Biochemist: The target is a CARD domain-containing protein from Acanthochromis polyacanthus: MSEWLLSARSQLIQGLSDVTVNQLLDRLFDQRVISGEEKDVIRAQTGADKARQLIDRVHRKGPDAVSVLKTALSEVDPFLFRNLNLTFSSGCSGGSGIWVLESILRQFDLHLALYK

The starting nanobody, numbered sequentially along its chain, is: QVQLQESGGGLVQAGGSLRLSCAASGNIFSENNSGWYRQAPGKEREFVAAILRGGSTDYADSVKGRFTISRDNAKNTVYLQMNSLKPEDTAVYYCASSPYFYWGQGTQVTVSS

Predicted starting complex, target first:
Amino acid sequence: MSEWLLSARSQLIQGLSDVTVNQLLDRLFDQRVISGEEKDVIRAQTGADKARQLIDRVHRKGPDAVSVLKTALSEVDPFLFRNLNLTFSSGCSGGSGIWVLESILRQFDLHLALYK
Amino acid sequence: QVQLQESGGGLVQAGGSLRLSCAASGNIFSENNSGWYRQAPGKEREFVAAILRGGSTDYADSVKGRFTISRDNAKNTVYLQMNSLKPEDTAVYYCASSPYFYWGQGTQVTVSS
């Protein structure tokens, strides 16, 4: 799990938007991976430095923290998550994008239930 | 409140082409990843294609080489160029984005033999 984060680090720094990072921070805070102070410090930053601080802080917290981040990313940004899995899943993960499709369909169904 | 509007669907003969458009009411595609999925009657929804905000693209195996996703940030629009269409491509096509989850109402594509 930690090796996934190190392998994906460069692509995450480039691919994570400020919006995606903020949503990840909320999930990590809710799961008690980071403190409110850590969330606020990172939220105040922008660009590559923001993404870098998120990634490196989670990596330093160990494999359980990395697992929470990976799950949160799959829920918050399934298109980015699918792209990373295709790049770093040398045929070991199951089929092409089944996880991404399930995440997108779940969010679509949840949205319909909440608004209609 | 950003909304997504799909257009460009219709009836086309096998081997033909269509271009779907997904227009956003706000400037979201420069900050969001986006893509298309589809659902045929009696089937599960399936991923079709994605374009990341940095420009990287992904395709389902069933459409690789036939479909091309692209984006025009100035027009706040994502496109799906569909070539060499087959009857099995018949479905309602939905545009979606993340991490701000927006999706449209869908556009019907029907490919006749």

Where do they meet?

Structural biologist: On a mostly helical surface. The binder's Asn33, Phe47, Ala50 and Leu52 surround target Phe79, while its framework covers target Ile104, Leu105 and Phe108. All structures and outcomes here are computed rather than measured, and may not reflect real binding.

Biochemist: Would I regret ordering the binder with Asn33Ser and Phe101Tyr?

Structural biologist: No, predicted binding improves, making this the best design so far. In CDR1, Ser33 preserves the hydrogen bond to target Asp77. In CDR3, Tyr101's hydroxyl adds one to the backbone of target Glu75. That may explain the gain, though either mutation could contribute.

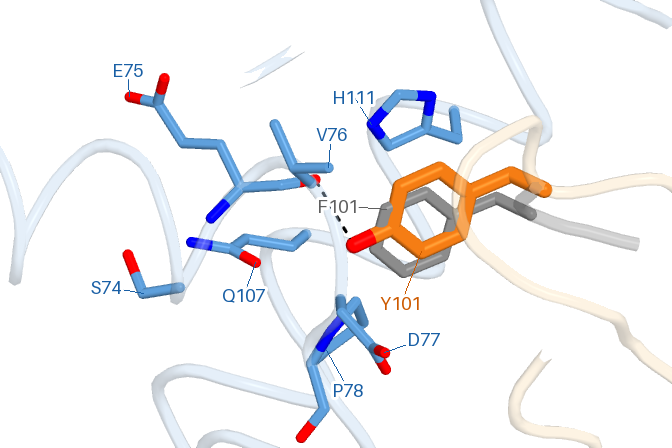
Phe101Tyr near target Glu75, Val76 and Pro78, with the old side chain gray, the new orange and the target blue. Only one of the repeated predictions is pictured each time, with dashes for its possible hydrogen bonds; the description keeps to bonds found in a majority of the models.

Biochemist: Are Tyr59Arg and Tyr101His likely to make it stickier?

Structural biologist: No, likely unchanged, so neither is kept. Position 59 only grazes target Arg82 either way. His101 trades tyrosine's contacts for a hydrogen bond to target Gln107, apparently an even exchange.

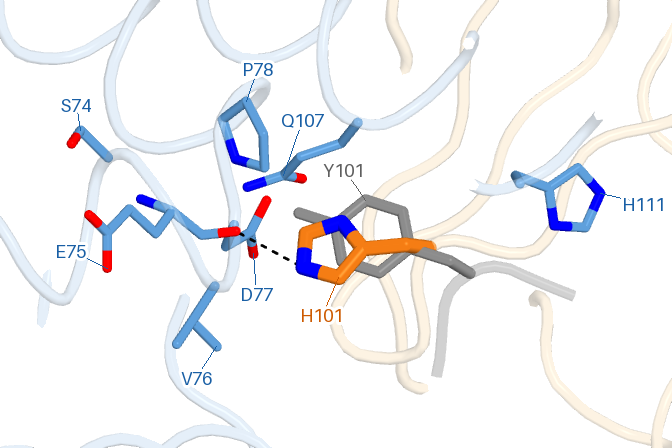
Tyr101His near target Glu75, Pro78 and Gln107.

Biochemist: My budget only covers improvements. Does Ser34Asp with Gly35Ile qualify?

Structural biologist: It doesn't; predicted binding drops sharply, with no reliable placement of the binder. Both original CDR1 residues brush target Phe79, where extra bulk may not fit.

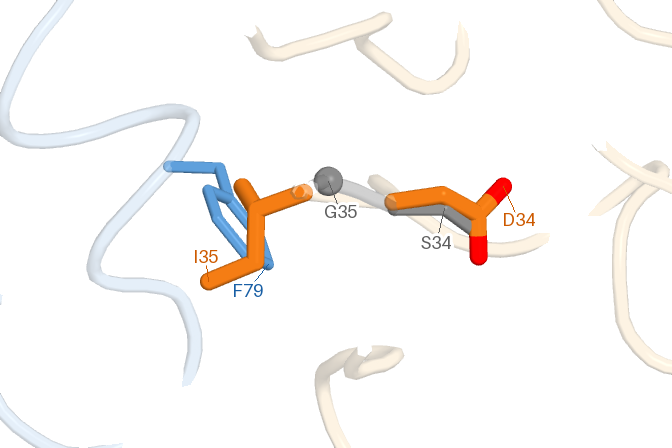
Gly35Ile and Ser34Asp beside target Phe79, overlaid on the earlier pose.

Biochemist: Is the Gly35Gln, Tyr101Arg variant predicted to bind more strongly?

Structural biologist: No, far more weakly, and its position is uncertain. Glutamine might crowd target Phe79, while arginine removes the ring that lay against target Pro78.

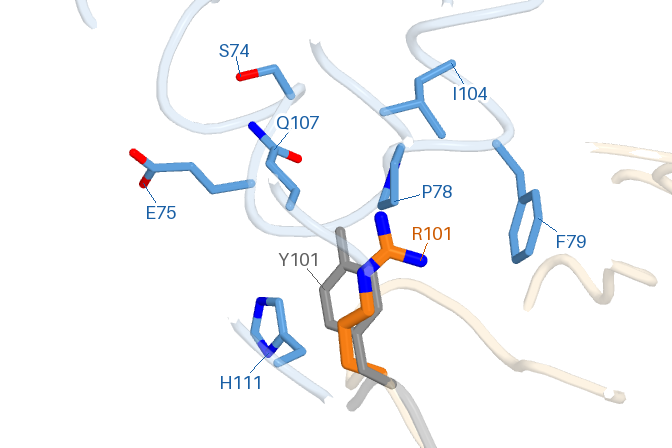
Tyr101Arg near target Glu75, Pro78 and His111, overlaid on the earlier pose.

Biochemist: Do Ser34Gly and Ser98Pro weaken or strengthen binding?

Structural biologist: Neither; the prediction is steady, so they aren't kept. Position 34 remains peripheral. Pro98 retains serine's contacts with target Asp77 and Phe79 and adds Pro78, without evident benefit.

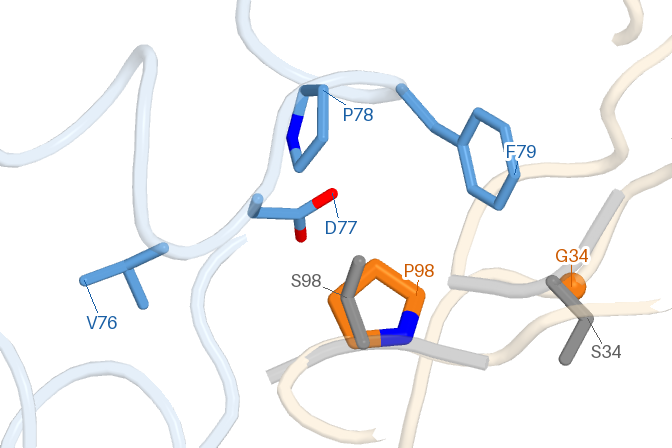
Ser98Pro and Ser34Gly near target Asp77, Pro78 and Phe79.

Biochemist: Would I regret ordering Ala50Met with Tyr100Thr?

Structural biologist: Probably; predicted binding is much worse, with no dependable arrangement. Ala50 in CDR2 sits against target Phe79, where methionine may be too long. Tyr100 had touched target Val19, so its replacement could also matter.

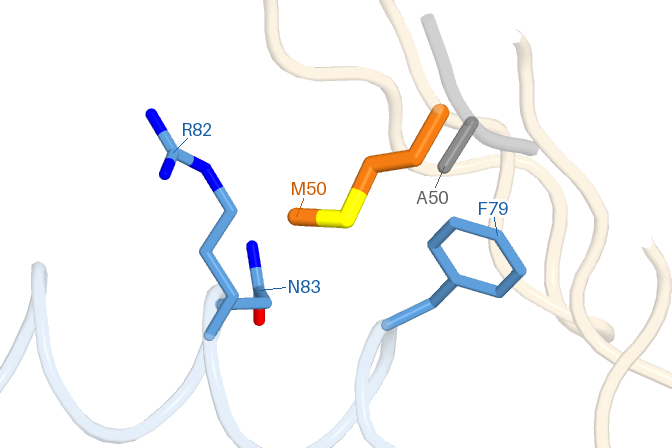
Ala50Met near target Phe79, Arg82 and Asn83.

Biochemist: Should Glu31Asp with Gly35Asp make it stickier?

Structural biologist: No, likely far less sticky, and the complex is poorly defined. Glu31 bonded to target Ser17 through its backbone, which aspartate shares. I therefore suspect Asp35, which could bury a charge beside target Phe79.

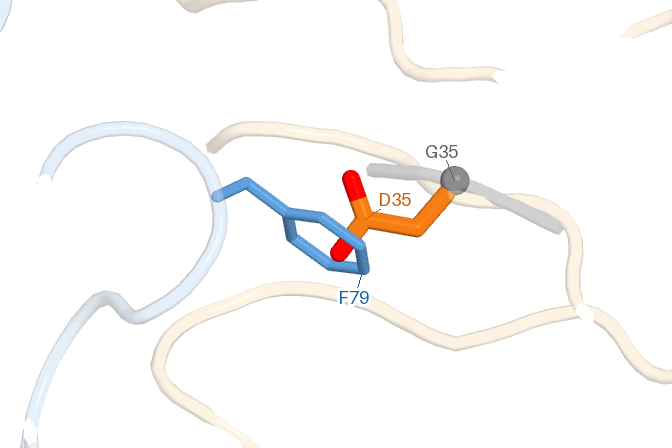
Gly35Asp beside target Phe79, overlaid on the earlier pose.

Biochemist: Does Ser33Glu with Tyr101Gly earn a place in my budget?

Structural biologist: No; expected binding falls steeply, without a trustworthy pose. Glutamate could repel target Asp77, serine's bonding partner, and glycine strips away Tyr101's whole side chain.

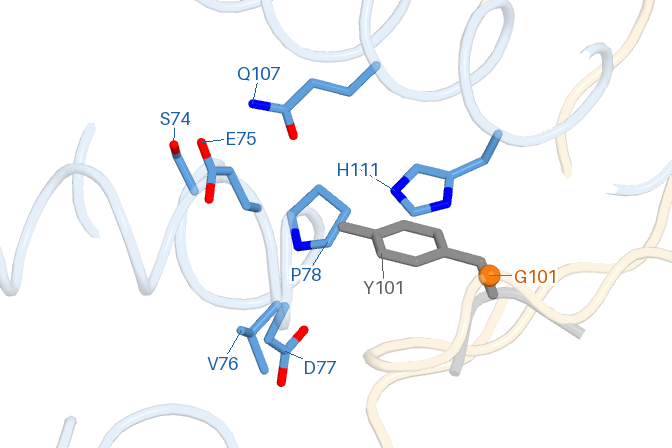
Tyr101Gly near target Glu75, Val76 and Pro78, overlaid on the earlier pose.

Biochemist: Is the Leu52Phe, Ser56Arg variant predicted to bind more strongly?

Structural biologist: Yes, it appears stronger and becomes the best design so far. Phe52 meets the same target residues as leucine, Phe79, Leu80 and Asn83, with a broader surface. Ser56 made no consistent contact, whereas Arg56 reaches across to hydrogen-bond with target Gln11 and Asn83. Both CDR2 mutations could help. Binder Tyr100 also shifts from target Val19 to Gln23.

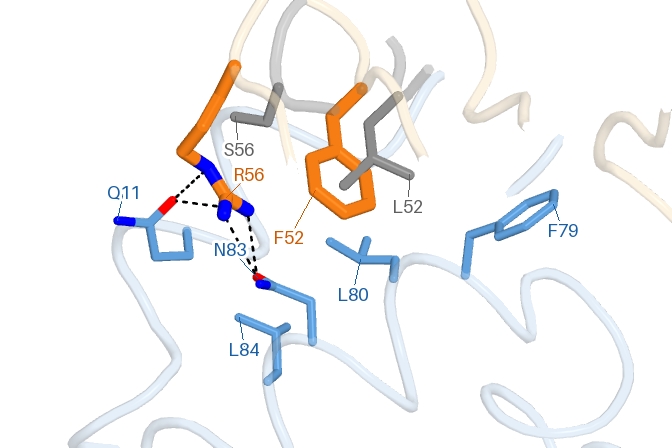
Leu52Phe and Ser56Arg near target Gln11, Phe79, Leu80 and Asn83.

Biochemist: Do Ser34Asp and Tyr100Phe weaken or strengthen binding?

Structural biologist: Neither, as modelled, so both are left behind. Phe100 loses tyrosine's hydrogen bonds to target Gln23 and Arg27, suggesting they add little. Asp34 only skims target Phe79, and its tolerance here points to Gly35Ile in their earlier pairing.

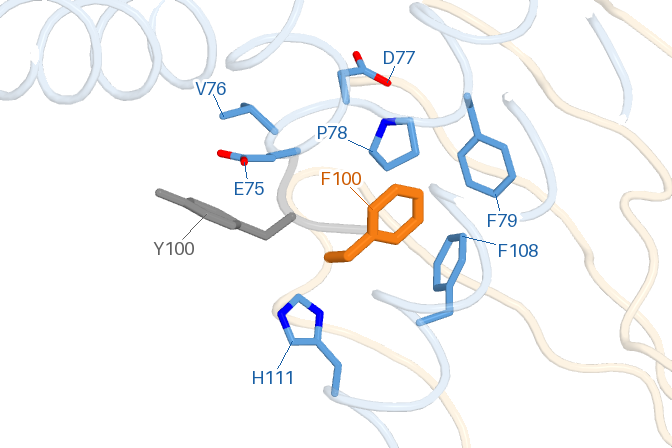
Tyr100Phe near target Val76, Phe108 and His111.

Biochemist: Would I regret ordering Ser33Asp with Pro99Gly?

Structural biologist: Probably; predicted binding gets much worse. Asp33 replaces a hydrogen bond with a negative charge close to target Asp77. Gly99 swaps proline's contact with target Gln23 for a backbone hydrogen bond, but may loosen CDR3.

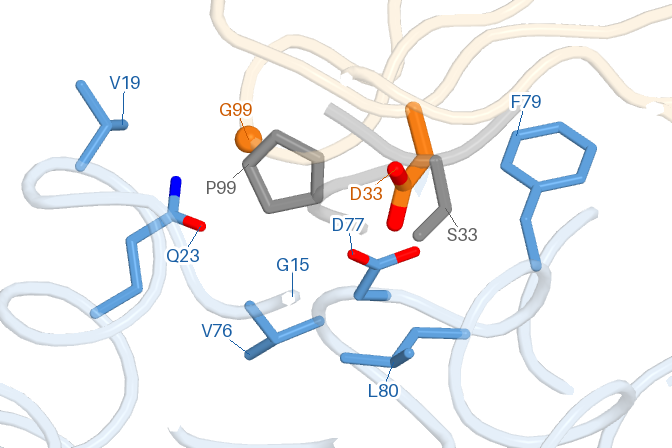
Ser33Asp and Pro99Gly near target Gln23, Asp77 and Phe79.

Biochemist: Are Ser98Gly and Tyr100Thr likely to make it stickier?

Structural biologist: Yes, likely stickier; this is now the best design so far. Gly98 gives up contact with target Asp77, and Thr100 abandons target Gln23 and Arg27, while binder Tyr101 gains contact with Asp77. The contacts don't readily explain the improvement; perhaps the loop settles more easily. It also casts suspicion on Ala50Met, Tyr100Thr's earlier partner.

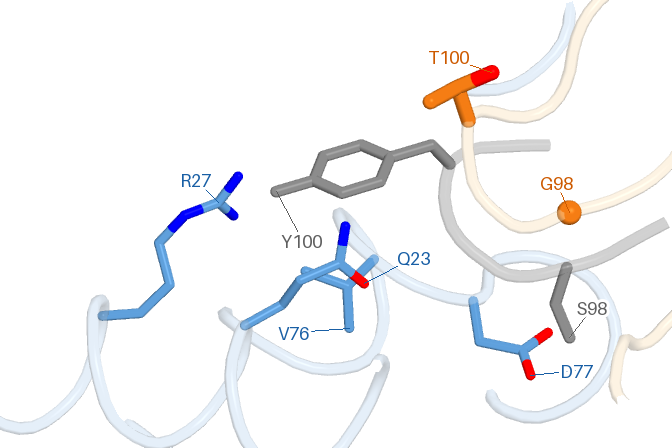
Tyr100Thr and Ser98Gly near target Gln23, Arg27 and Asp77.

Biochemist: Does Phe52Asn with Arg56Ser qualify for my budget?

Structural biologist: No; computed binding plunges, leaving no credible pose. Polar asparagine presumably covers target Phe79 and Leu80 poorly, and serine seems too short for arginine's bonds to target Gln11 and Asn83.

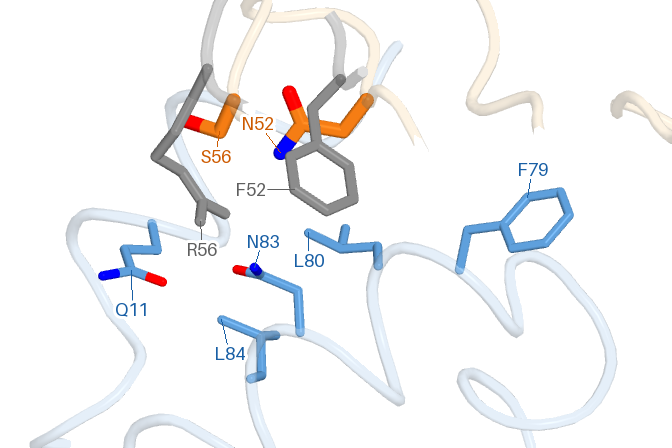
Phe52Asn and Arg56Ser near target Gln11, Phe79, Leu80 and Asn83.

Biochemist: Is the Ala50Ile, Ala96Leu variant predicted to bind more strongly?

Structural biologist: No, far more weakly, with no convincing fit. Both alanines touch target Phe79, so larger side chains probably take space its ring needs.

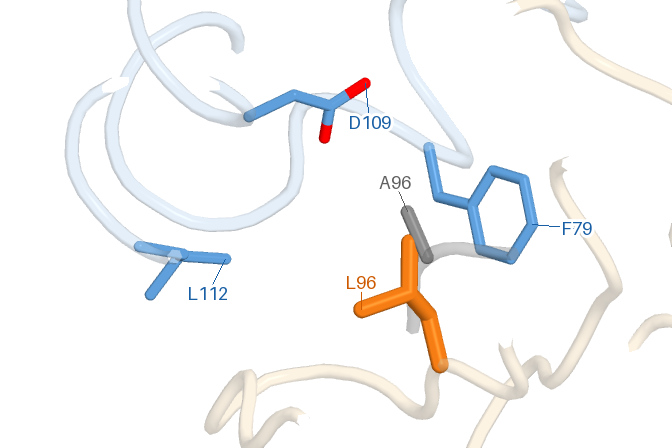
Ala96Leu near target Phe79, Asp109 and Leu112.

Biochemist: Do Arg56Thr and Asp58Glu weaken or strengthen binding?

Structural biologist: They weaken it greatly in the prediction. Thr56 loses the hydrogen bonds to target Gln11 and Asn83. Glu58 still touches Asn83, but lacks aspartate's hydrogen bond to it and salt bridge with target Arg82. Length seems to matter as well as charge.

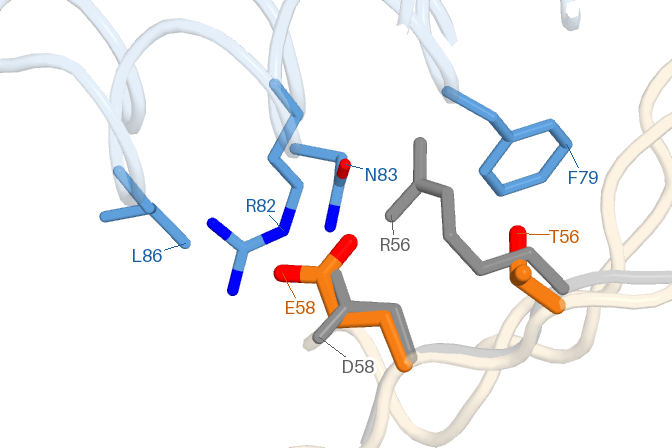
Asp58Glu and Arg56Thr near target Arg82 and Asn83, with the old binder overlaid on the new pose.

Biochemist: Would I regret ordering Gly35Arg with Asp58Ser?

Structural biologist: Probably; expected binding is far worse, and the binder cannot be placed reliably. Arginine may crowd target Phe79, and serine cannot form the salt bridge with target Arg82.

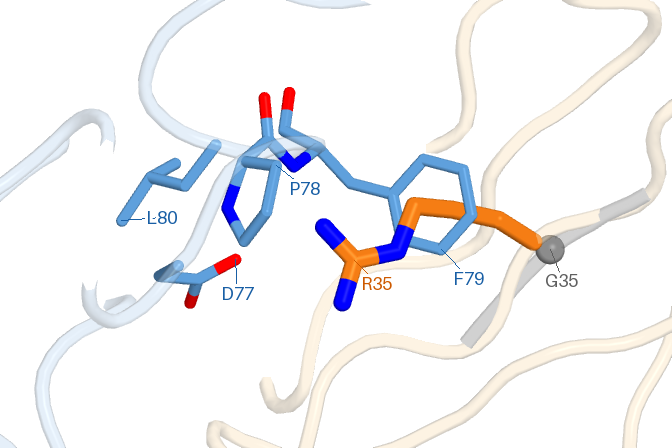
Gly35Arg near target Asp77 and Phe79, overlaid on the earlier pose.

Biochemist: Which design is best overall?

Structural biologist: The one carrying Asn33Ser, Leu52Phe, Ser56Arg, Ser98Gly, Tyr100Thr and Phe101Tyr. Its predicted binding is far better than the starting design's, with moderate confidence in the interface. Its sequence is: QVQLQESGGGLVQAGGSLRLSCAASGNIFSENSSGWYRQAPGKEREFVAAIFRGGRTDYADSVKGRFTISRDNAKNTVYLQMNSLKPEDTAVYYCASGPTYYWGQGTQVTVSS

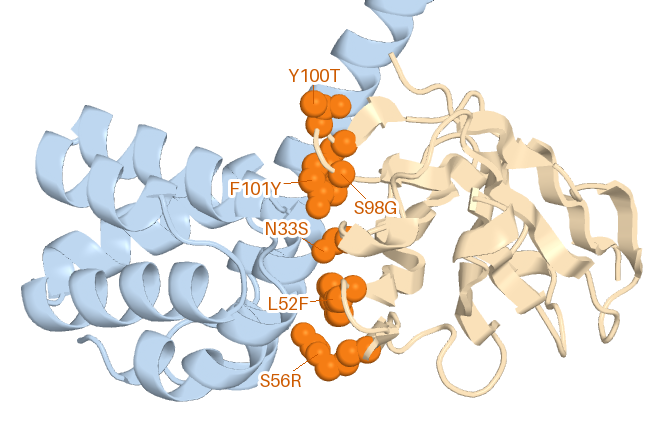
The final complex, with the target pale blue, the binder pale orange and mutated side chains as orange spheres.

Biochemist: So what does this target want?

Structural biologist: The predictions favor a roomy hydrophobic cradle for target Phe79: aromatic binder residues at 47 and 52, and small ones at 35, 50 and 96. Around it, they favor neutral Ser33 and Tyr101 bonding to target Asp77, long Arg56 reaching target Gln11 and Asn83, and short, acidic Asp58 pairing with target Arg82. Small residues suit binder positions 98 and 100, while framework Tyr37, Arg45 and Trp103 cover the target's hydrophobic patch around Ile104 and Phe108.

They disfavor enlarging binder positions 35, 50 or 96, putting an acid at 33, and giving up the polar bonds at 56 and 58. Because the mutations came in pairs, each single-position preference remains an inference.